Scientist: The target is a CheW-like domain-containing protein from Fundidesulfovibrio: MLCVTLRAAGARFAIPARDILEVAPLVELAPLPGAPPYVAGLMNLRGRSIPVADLTVLLAGRPSRRFASTRILCAATPEGLAVGLMAERVLKTLAIDPDAVAPPGAPAAPWVTGVAGGEELVQILDVARVLPPELLRALSRTADAPDNRVPAEAVP

The starting design is a 67-residue minibinder: QEIEIDGQVRAENLPNFKFDGKTITAIYEGEDAIFEVIKELEKDIYFAVKTSDGKNFLIIIPKKYQQ

Modelled complex:
Amino acid sequence: MLCVTLRAAGARFAIPARDILEVAPLVELAPLPGAPPYVAGLMNLRGRSIPVADLTVLLAGRPSRRFASTRILCAATPEGLAVGLMAERVLKTLAIDPDAVAPPGAPAAPWVTGVAGGEELVQILDVARVLPPELLRALSRTADAPDNRVPAEAVP
Amino acid sequence: QEIEIDGQVRAENLPNFKFDGKTITAIYEGEDAIFEVIKELEKDIYFAVKTSDGKNFLIIIPKKYQQ
Repeated sequence: MLCVTLRAAGARFAIPARDILEVAPLVELAPLPGAPPYVAGLMNLRGRSIPVADLTVLLAGRPSRRFASTRILCAATPEGLAVGLMAERVLKTLAIDPDAVAPPGAPAAPWVTGVAGGEELVQILDVARVLPPELLRALSRTADAPDNRVPAEAVP
Repeated sequence: QEIEIDGQVRAENLPNFKFDGKTITAIYEGEDAIFEVIKELEKDIYFAVKTSDGKNFLIIIPKKYQQ
């Protein structure tokens, strides 16, 4: 399973590459009043309004620094909604053997579905669980945006 | 084997996308761009590529865009 990894707050995370729409540089975000503090705002990606979670806020309670290396990883939920994840660290590709994935050990955040790793552990993210479901539902009903549906296809 | 990347994009989201097996040309962020393939990470789908300024990207190229 090919993944893209990121670092936030000293922890390493992996997202299956097939769930990733795009990894883009940091862009200006529109404010989203009333959202939880870890929701940094809305991103416009080619006409789609994408809610962006700041993983550094979520994990460490501080905003991501606005470096040239800061990235927004845009991913699709199983329902076809687009979400963004902001992280400060350079991203890397990683091939993970699905059979080497273990359940998360101790109590884990609800958005961690597994762990893998040899020398350094990597935590596998379920991007659908990072943002509140109620927020995703509310944003999918806005008059200005159709659902940010993407074709769930890879060419065989 | 890990490759540092600066971005990831799908072929269907790149205007004027053309791929000859070694070189990708397209419009990226409103400008003409040339990407050279450095490694095929998943056969016929995921390609690690490099721009002329030395940045690496992951490009997803479904087979229907490789014809």

How does it sit?

Colleague: Every structure here, like every gain, loss or tie, is computed rather than measured. Binder Ile3, Ile5 and Gln8 pair backbone to backbone with target Thr93, Leu91 and Val23. Binder Glu2, Asp6 and Lys64 form salt bridges with target Arg12, Arg71 and Glu153, while binder Leu41, Tyr46 and Leu58 cover target Leu2, Ala17 and Thr93.

Scientist: Is a binder with Arg10 to Ala, Tyr46 to Phe and Leu58 to Phe worth synthesizing?

Colleague: No, it is predicted to bind worse. The mutations remove groups that hydrogen-bond to the target backbone at Glu153 and Arg18, and add bulk by target Thr93. No reliable pose emerges, so the cause is uncertain.

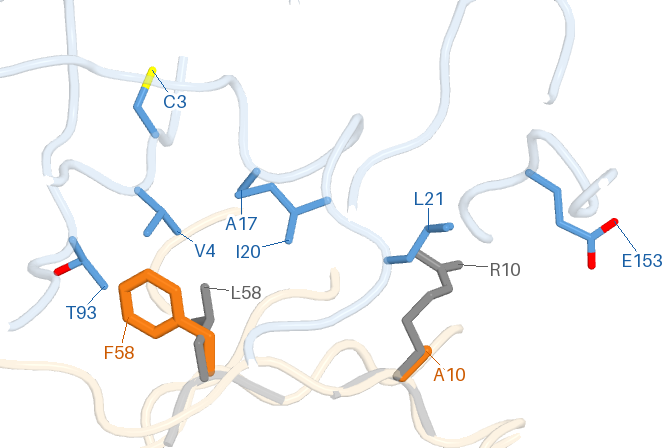
Arg10 to Ala and Leu58 to Phe on the earlier pose, with old side chains gray, new ones orange and target residues, including Leu21, Thr93 and Glu153, blue. The close-ups each come from a single predicted structure, whose polar contacts are dashed; only those that persist from model to model count as bonds in the text.

Scientist: Do Glu12 to Arg and Glu36 to Lys reduce affinity?

Colleague: No, predicted affinity rises greatly, making this the best design so far. Neither glutamate had a steady contact. The new loop arginine lies against target Pro151 and Ala154, despite target Arg48 nearby, and binder Gln8 and Arg10 find new hydrogen bonds. Lys36 stays off the interface, but neither mutation is tested alone.

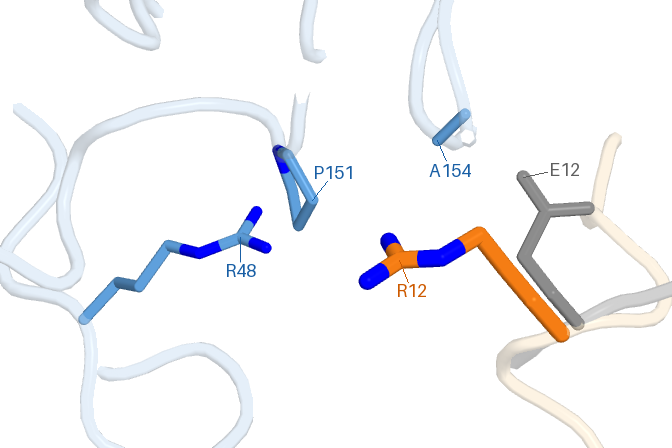
Glu12 to Arg, with target Arg48, Pro151 and Ala154.

Scientist: From there, is Arg12 to Val with Glu42 to Ile worse?

Colleague: Yes, far worse in the prediction, with no dependable pose. Binder Glu42 formed a salt bridge with target Arg18, which isoleucine cannot do. Losing the loop arginine's reach may also matter.

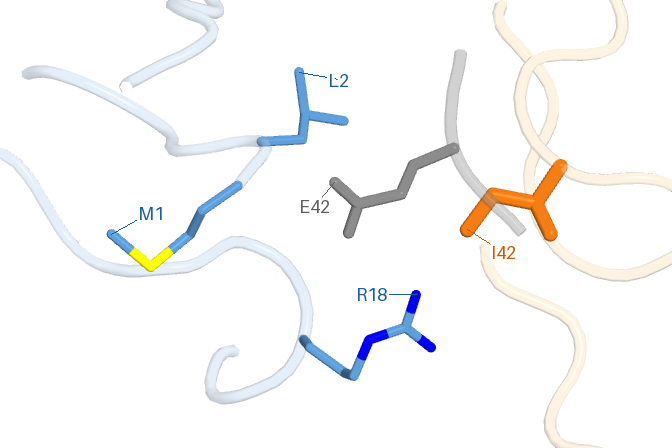
Glu42 to Ile on the earlier pose, with target Met1, Leu2 and Arg18.

Scientist: Is Arg12 to Glu with Ile34 to Thr and Ala48 to Val worth making?

Colleague: No, expect weaker binding. The pose shifts, binder position 12 loses its packing, and the bridge to target Arg18 breaks. Binder Val48 only grazes target Ala68, and Thr34 has no steady partner.

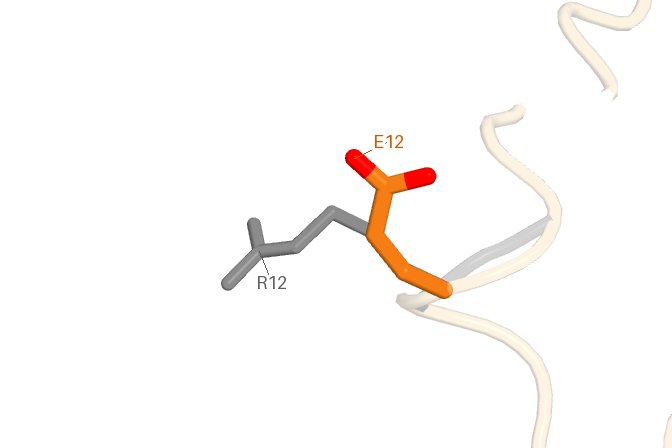
Arg12 to Glu, with the old binder laid onto the new pose.

Scientist: Do Ile34 to Thr and Lys39 to Glu reduce affinity?

Colleague: Yes, computed affinity falls sharply. Neither strand position contacts the target steadily, so the effect may be indirect: binder Arg10 and Glu42 both lose bonds to target Arg18.

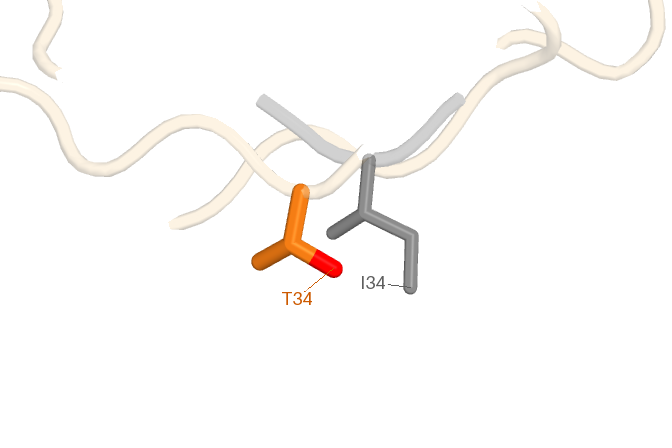
Ile34 to Thr in the binder.

Scientist: Is Glu2 to Leu with Leu58 to Ile worse than the best design so far?

Colleague: Yes, it is predicted to be much worse, and its placement is uncertain. Leucine cannot keep the salt bridge to target Arg12, and isoleucine's earlier branching may fit target Thr93 poorly.

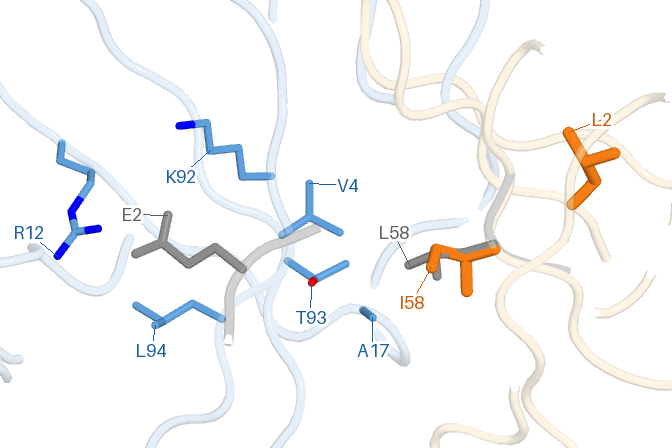
Glu2 to Leu and Leu58 to Ile on the earlier pose, with target Arg12, Thr93 and Leu94.

Scientist: Would Gln8 to Asn with Ile60 to Asn merit synthesis?

Colleague: No, modelled binding is far weaker. Binder Asn8 still pairs with target Val23 but loses glutamine's hydrogen bonds to the target backbone at Ala17 and Ile20, plausibly because it is shorter. Binder position 60 trades slight contact with those two for a brush with target Pro156.

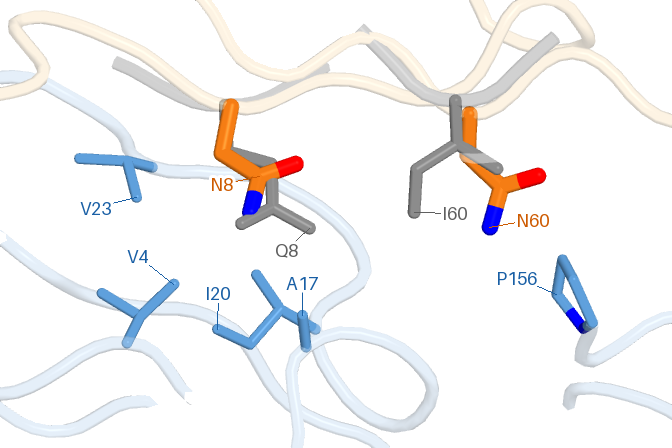
Gln8 to Asn and Ile60 to Asn, with target Ala17, Ile20, Val23 and Pro156.

Scientist: Do Arg12 to Glu, Ile34 to Thr and Lys50 to Arg lower affinity?

Colleague: No, they raise predicted affinity, and all three carry forward. The contacts don't explain it: binder position 12 gives up its packing, Arg10 loses hydrogen bonds, and Thr34 and Arg50 have no steady partners. The earlier mutant sharing the first two mutations fared worse, so gaining Arg50, keeping Ala48 or both presumably help the binder.

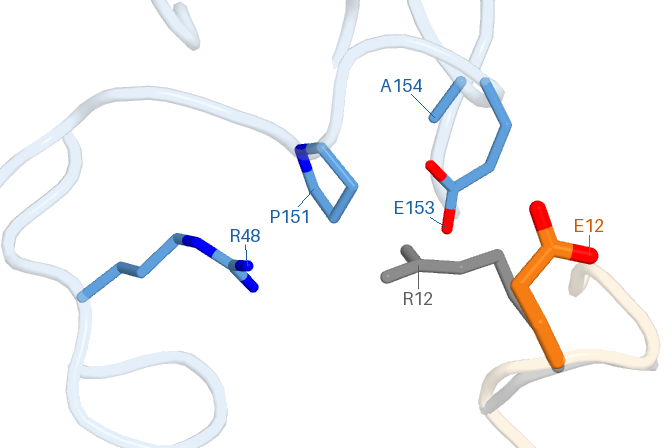
Arg12 to Glu, with target Arg48, Pro151, Glu153 and Ala154.

Scientist: Is Glu2 to Ser with Arg10 to Tyr and Leu41 to Val worse?

Colleague: Yes, by a wide computed margin, without a trustworthy pose. Serine cannot form the bridge to target Arg12, while tyrosine and the shorter valine may disturb packing against target Leu21 and Leu2.

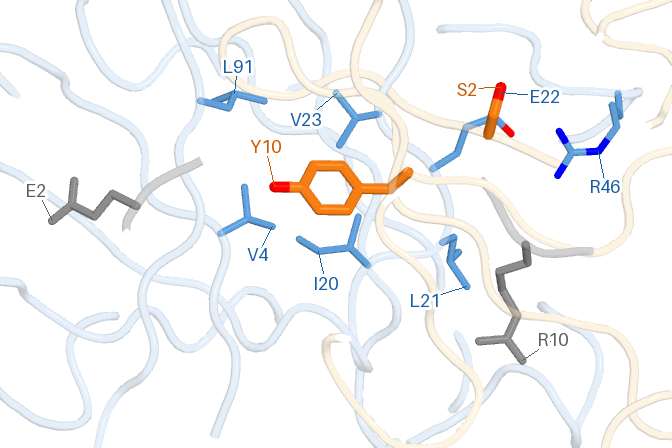
Arg10 to Tyr and Glu2 to Ser on the earlier pose, with target Leu21, Glu22 and Arg46.

Scientist: Is Ile3 to Leu with Glu12 to Asp worth synthesizing?

Colleague: Probably not; predicted binding is about the same, so neither is kept. Binder Leu3 loses packing against target Thr93 but retains the backbone hydrogen bonds, which may matter more. Binder position 12 stays acidic near target Glu153.

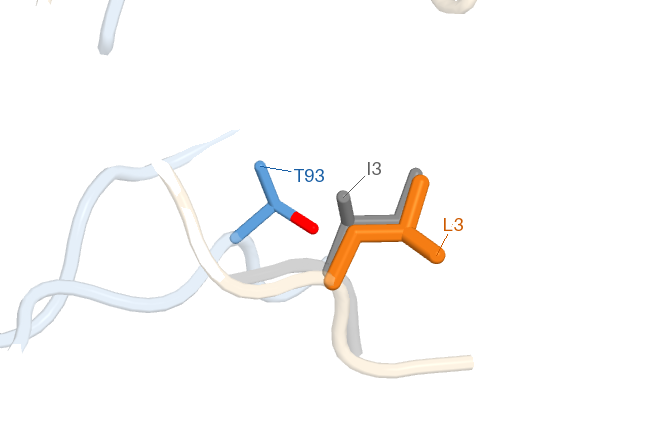
Ile3 to Leu, with target Thr93.

Scientist: Do Asp6 to Trp, Glu42 to Ile and Lys43 to Trp reduce affinity?

Colleague: Yes, a large drop is predicted, with no settled pose. Binder Asp6 and Lys43 bonded through their backbones to target Arg71 and Arg18. Tryptophans may crowd those sites, and isoleucine again removes the charge that pairs with Arg18.

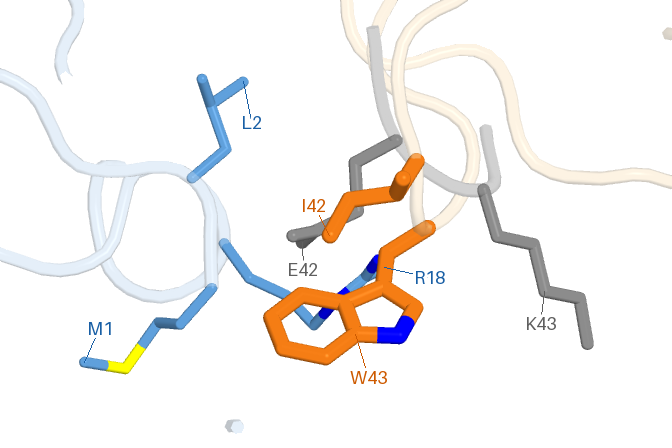
Lys43 to Trp and Glu42 to Ile on the earlier pose, with target Leu2 and Arg18.

Scientist: Does Lys43 to Glu with Leu58 to Ala bind worse?

Colleague: Yes, far worse as modelled. Binder Glu43 keeps the backbone bond to target Arg18, but Ala58 no longer reaches target Thr93. Lost packing is a plausible cause, though the charge reversal could contribute.

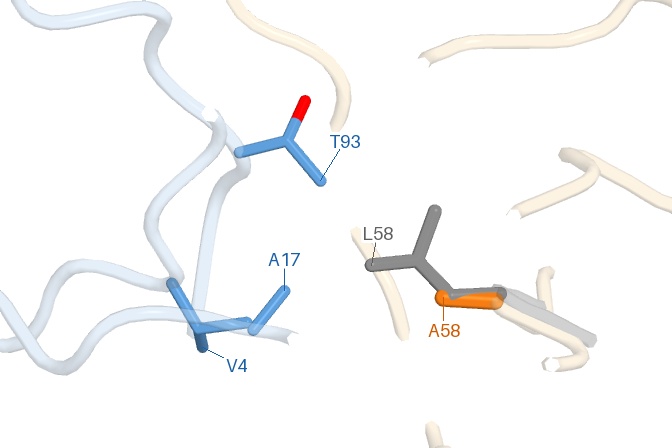
Leu58 to Ala, with target Val4, Ala17 and Thr93.

Scientist: Is Ile45 to Met with Leu58 to Thr worth making?

Colleague: No, expect much weaker binding. Isoleucine rested against target Leu2 and Arg18, whereas methionine meets target Ala17. The smaller, polar threonine only skims target Thr93, so both sites seem to fit less snugly.

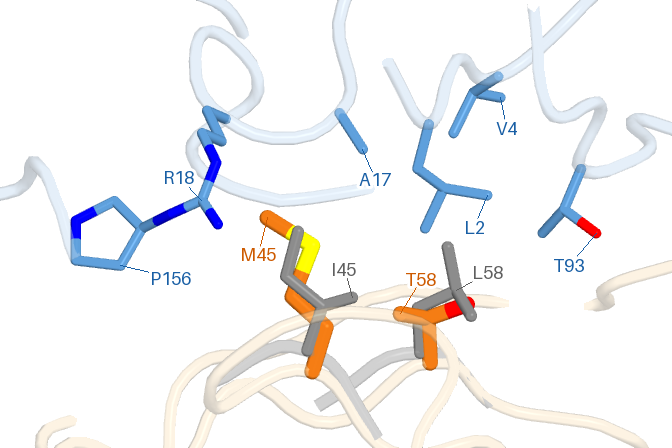
Ile45 to Met and Leu58 to Thr, with target Leu2, Ala17, Arg18 and Thr93.

Scientist: Do Glu2 to Phe, Tyr28 to Asp and Leu41 to Glu lower affinity?

Colleague: Yes, steeply in the prediction, and the pose is unresolved. They remove the acid facing target Arg12 and could put charges beside hydrophobic target Val23 and Leu2, where shedding water would be costly.

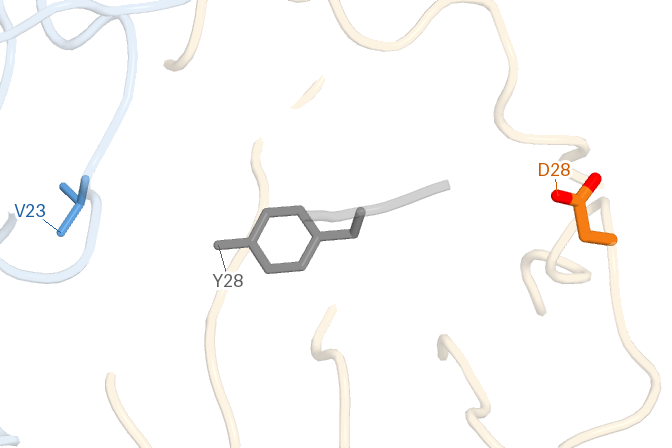
Tyr28 to Asp on the earlier pose, with target Val23.

Scientist: Is Gln1 to Val with Ile45 to Gln worse?

Colleague: Yes, computed binding is far poorer. Binder position 1 remains marginal, while Gln45 keeps target Leu2 but releases Arg18. Binder Glu42's bridge and Leu58's packing also vanish, suggesting isoleucine supports the surrounding patch.

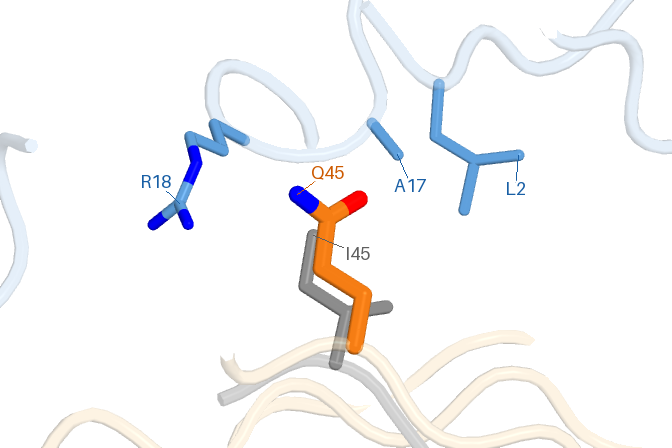
Ile45 to Gln, with target Leu2, Ala17 and Arg18.

Scientist: Would Val9 to Ala with Ile45 to Val merit synthesis?

Colleague: No, it is expected to bind worse. Binder position 9 grazes target Leu21 either way. Val45, one carbon smaller than isoleucine, holds target Leu2 but misses Arg18, so hydrophobicity alone seems insufficient.

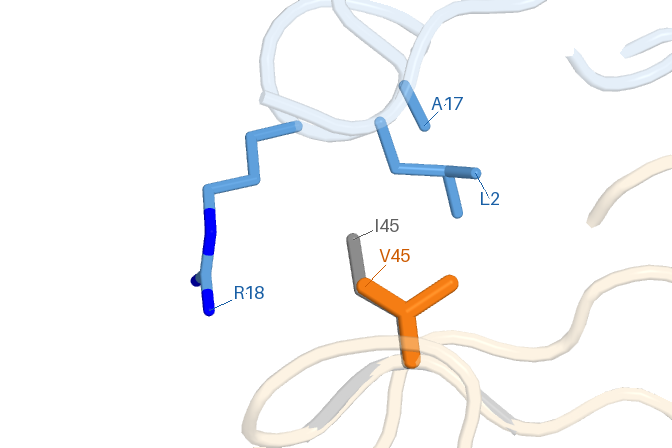
Ile45 to Val, with target Leu2, Ala17 and Arg18.

Scientist: Do Gln8 to Trp, Leu41 to His and Ile45 to Glu reduce affinity?

Colleague: Yes, predicted affinity falls greatly, leaving no credible pose. Tryptophan probably cannot reproduce glutamine's hydrogen bonds, and two hydrophobic partners of target Leu2 turn polar.

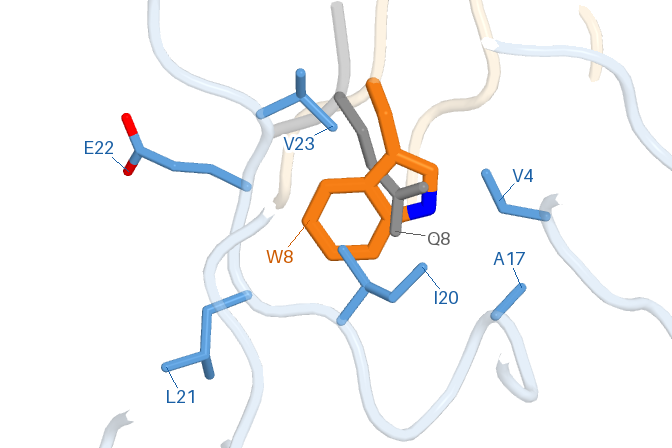
Gln8 to Trp on the earlier pose, with target Ala17, Ile20 and Val23.

Scientist: Which design is best overall?

Colleague: The one with Ile34 to Thr, Glu36 to Lys and Lys50 to Arg, and position 12 back at Glu: QEIEIDGQVRAENLPNFKFDGKTITAIYEGEDATFKVIKELEKDIYFAVRTSDGKNFLIIIPKKYQQ

It is predicted to bind far better than the start, with a confident interface. None of the three new residues contacts the target steadily, so direct contacts don't explain the gain.

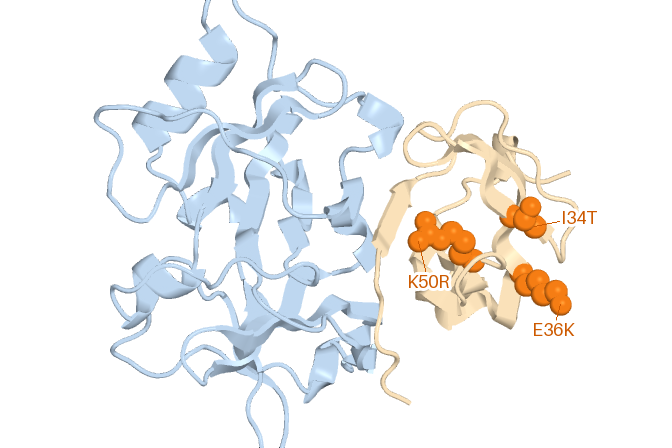
The final complex, with the target pale blue, the binder pale orange and side chains that differ from the start as orange spheres.

Scientist: What does this target want from a binder?

Colleague: The predictions favor backbone pairing through binder positions 3, 5 and 8, with glutamine at 8 to reach the target backbone at Ala17 and Ile20. They favor glutamates at 2 and 42, facing target Arg12 and Arg18, and aliphatic Leu41, Ile45 and Leu58 against target Leu2, Arg18 and Thr93. Because mutations came in groups, these preferences are inferences, but they argue against removing those acids, resizing the glutamine, or making the aliphatic residues smaller, polar or differently shaped.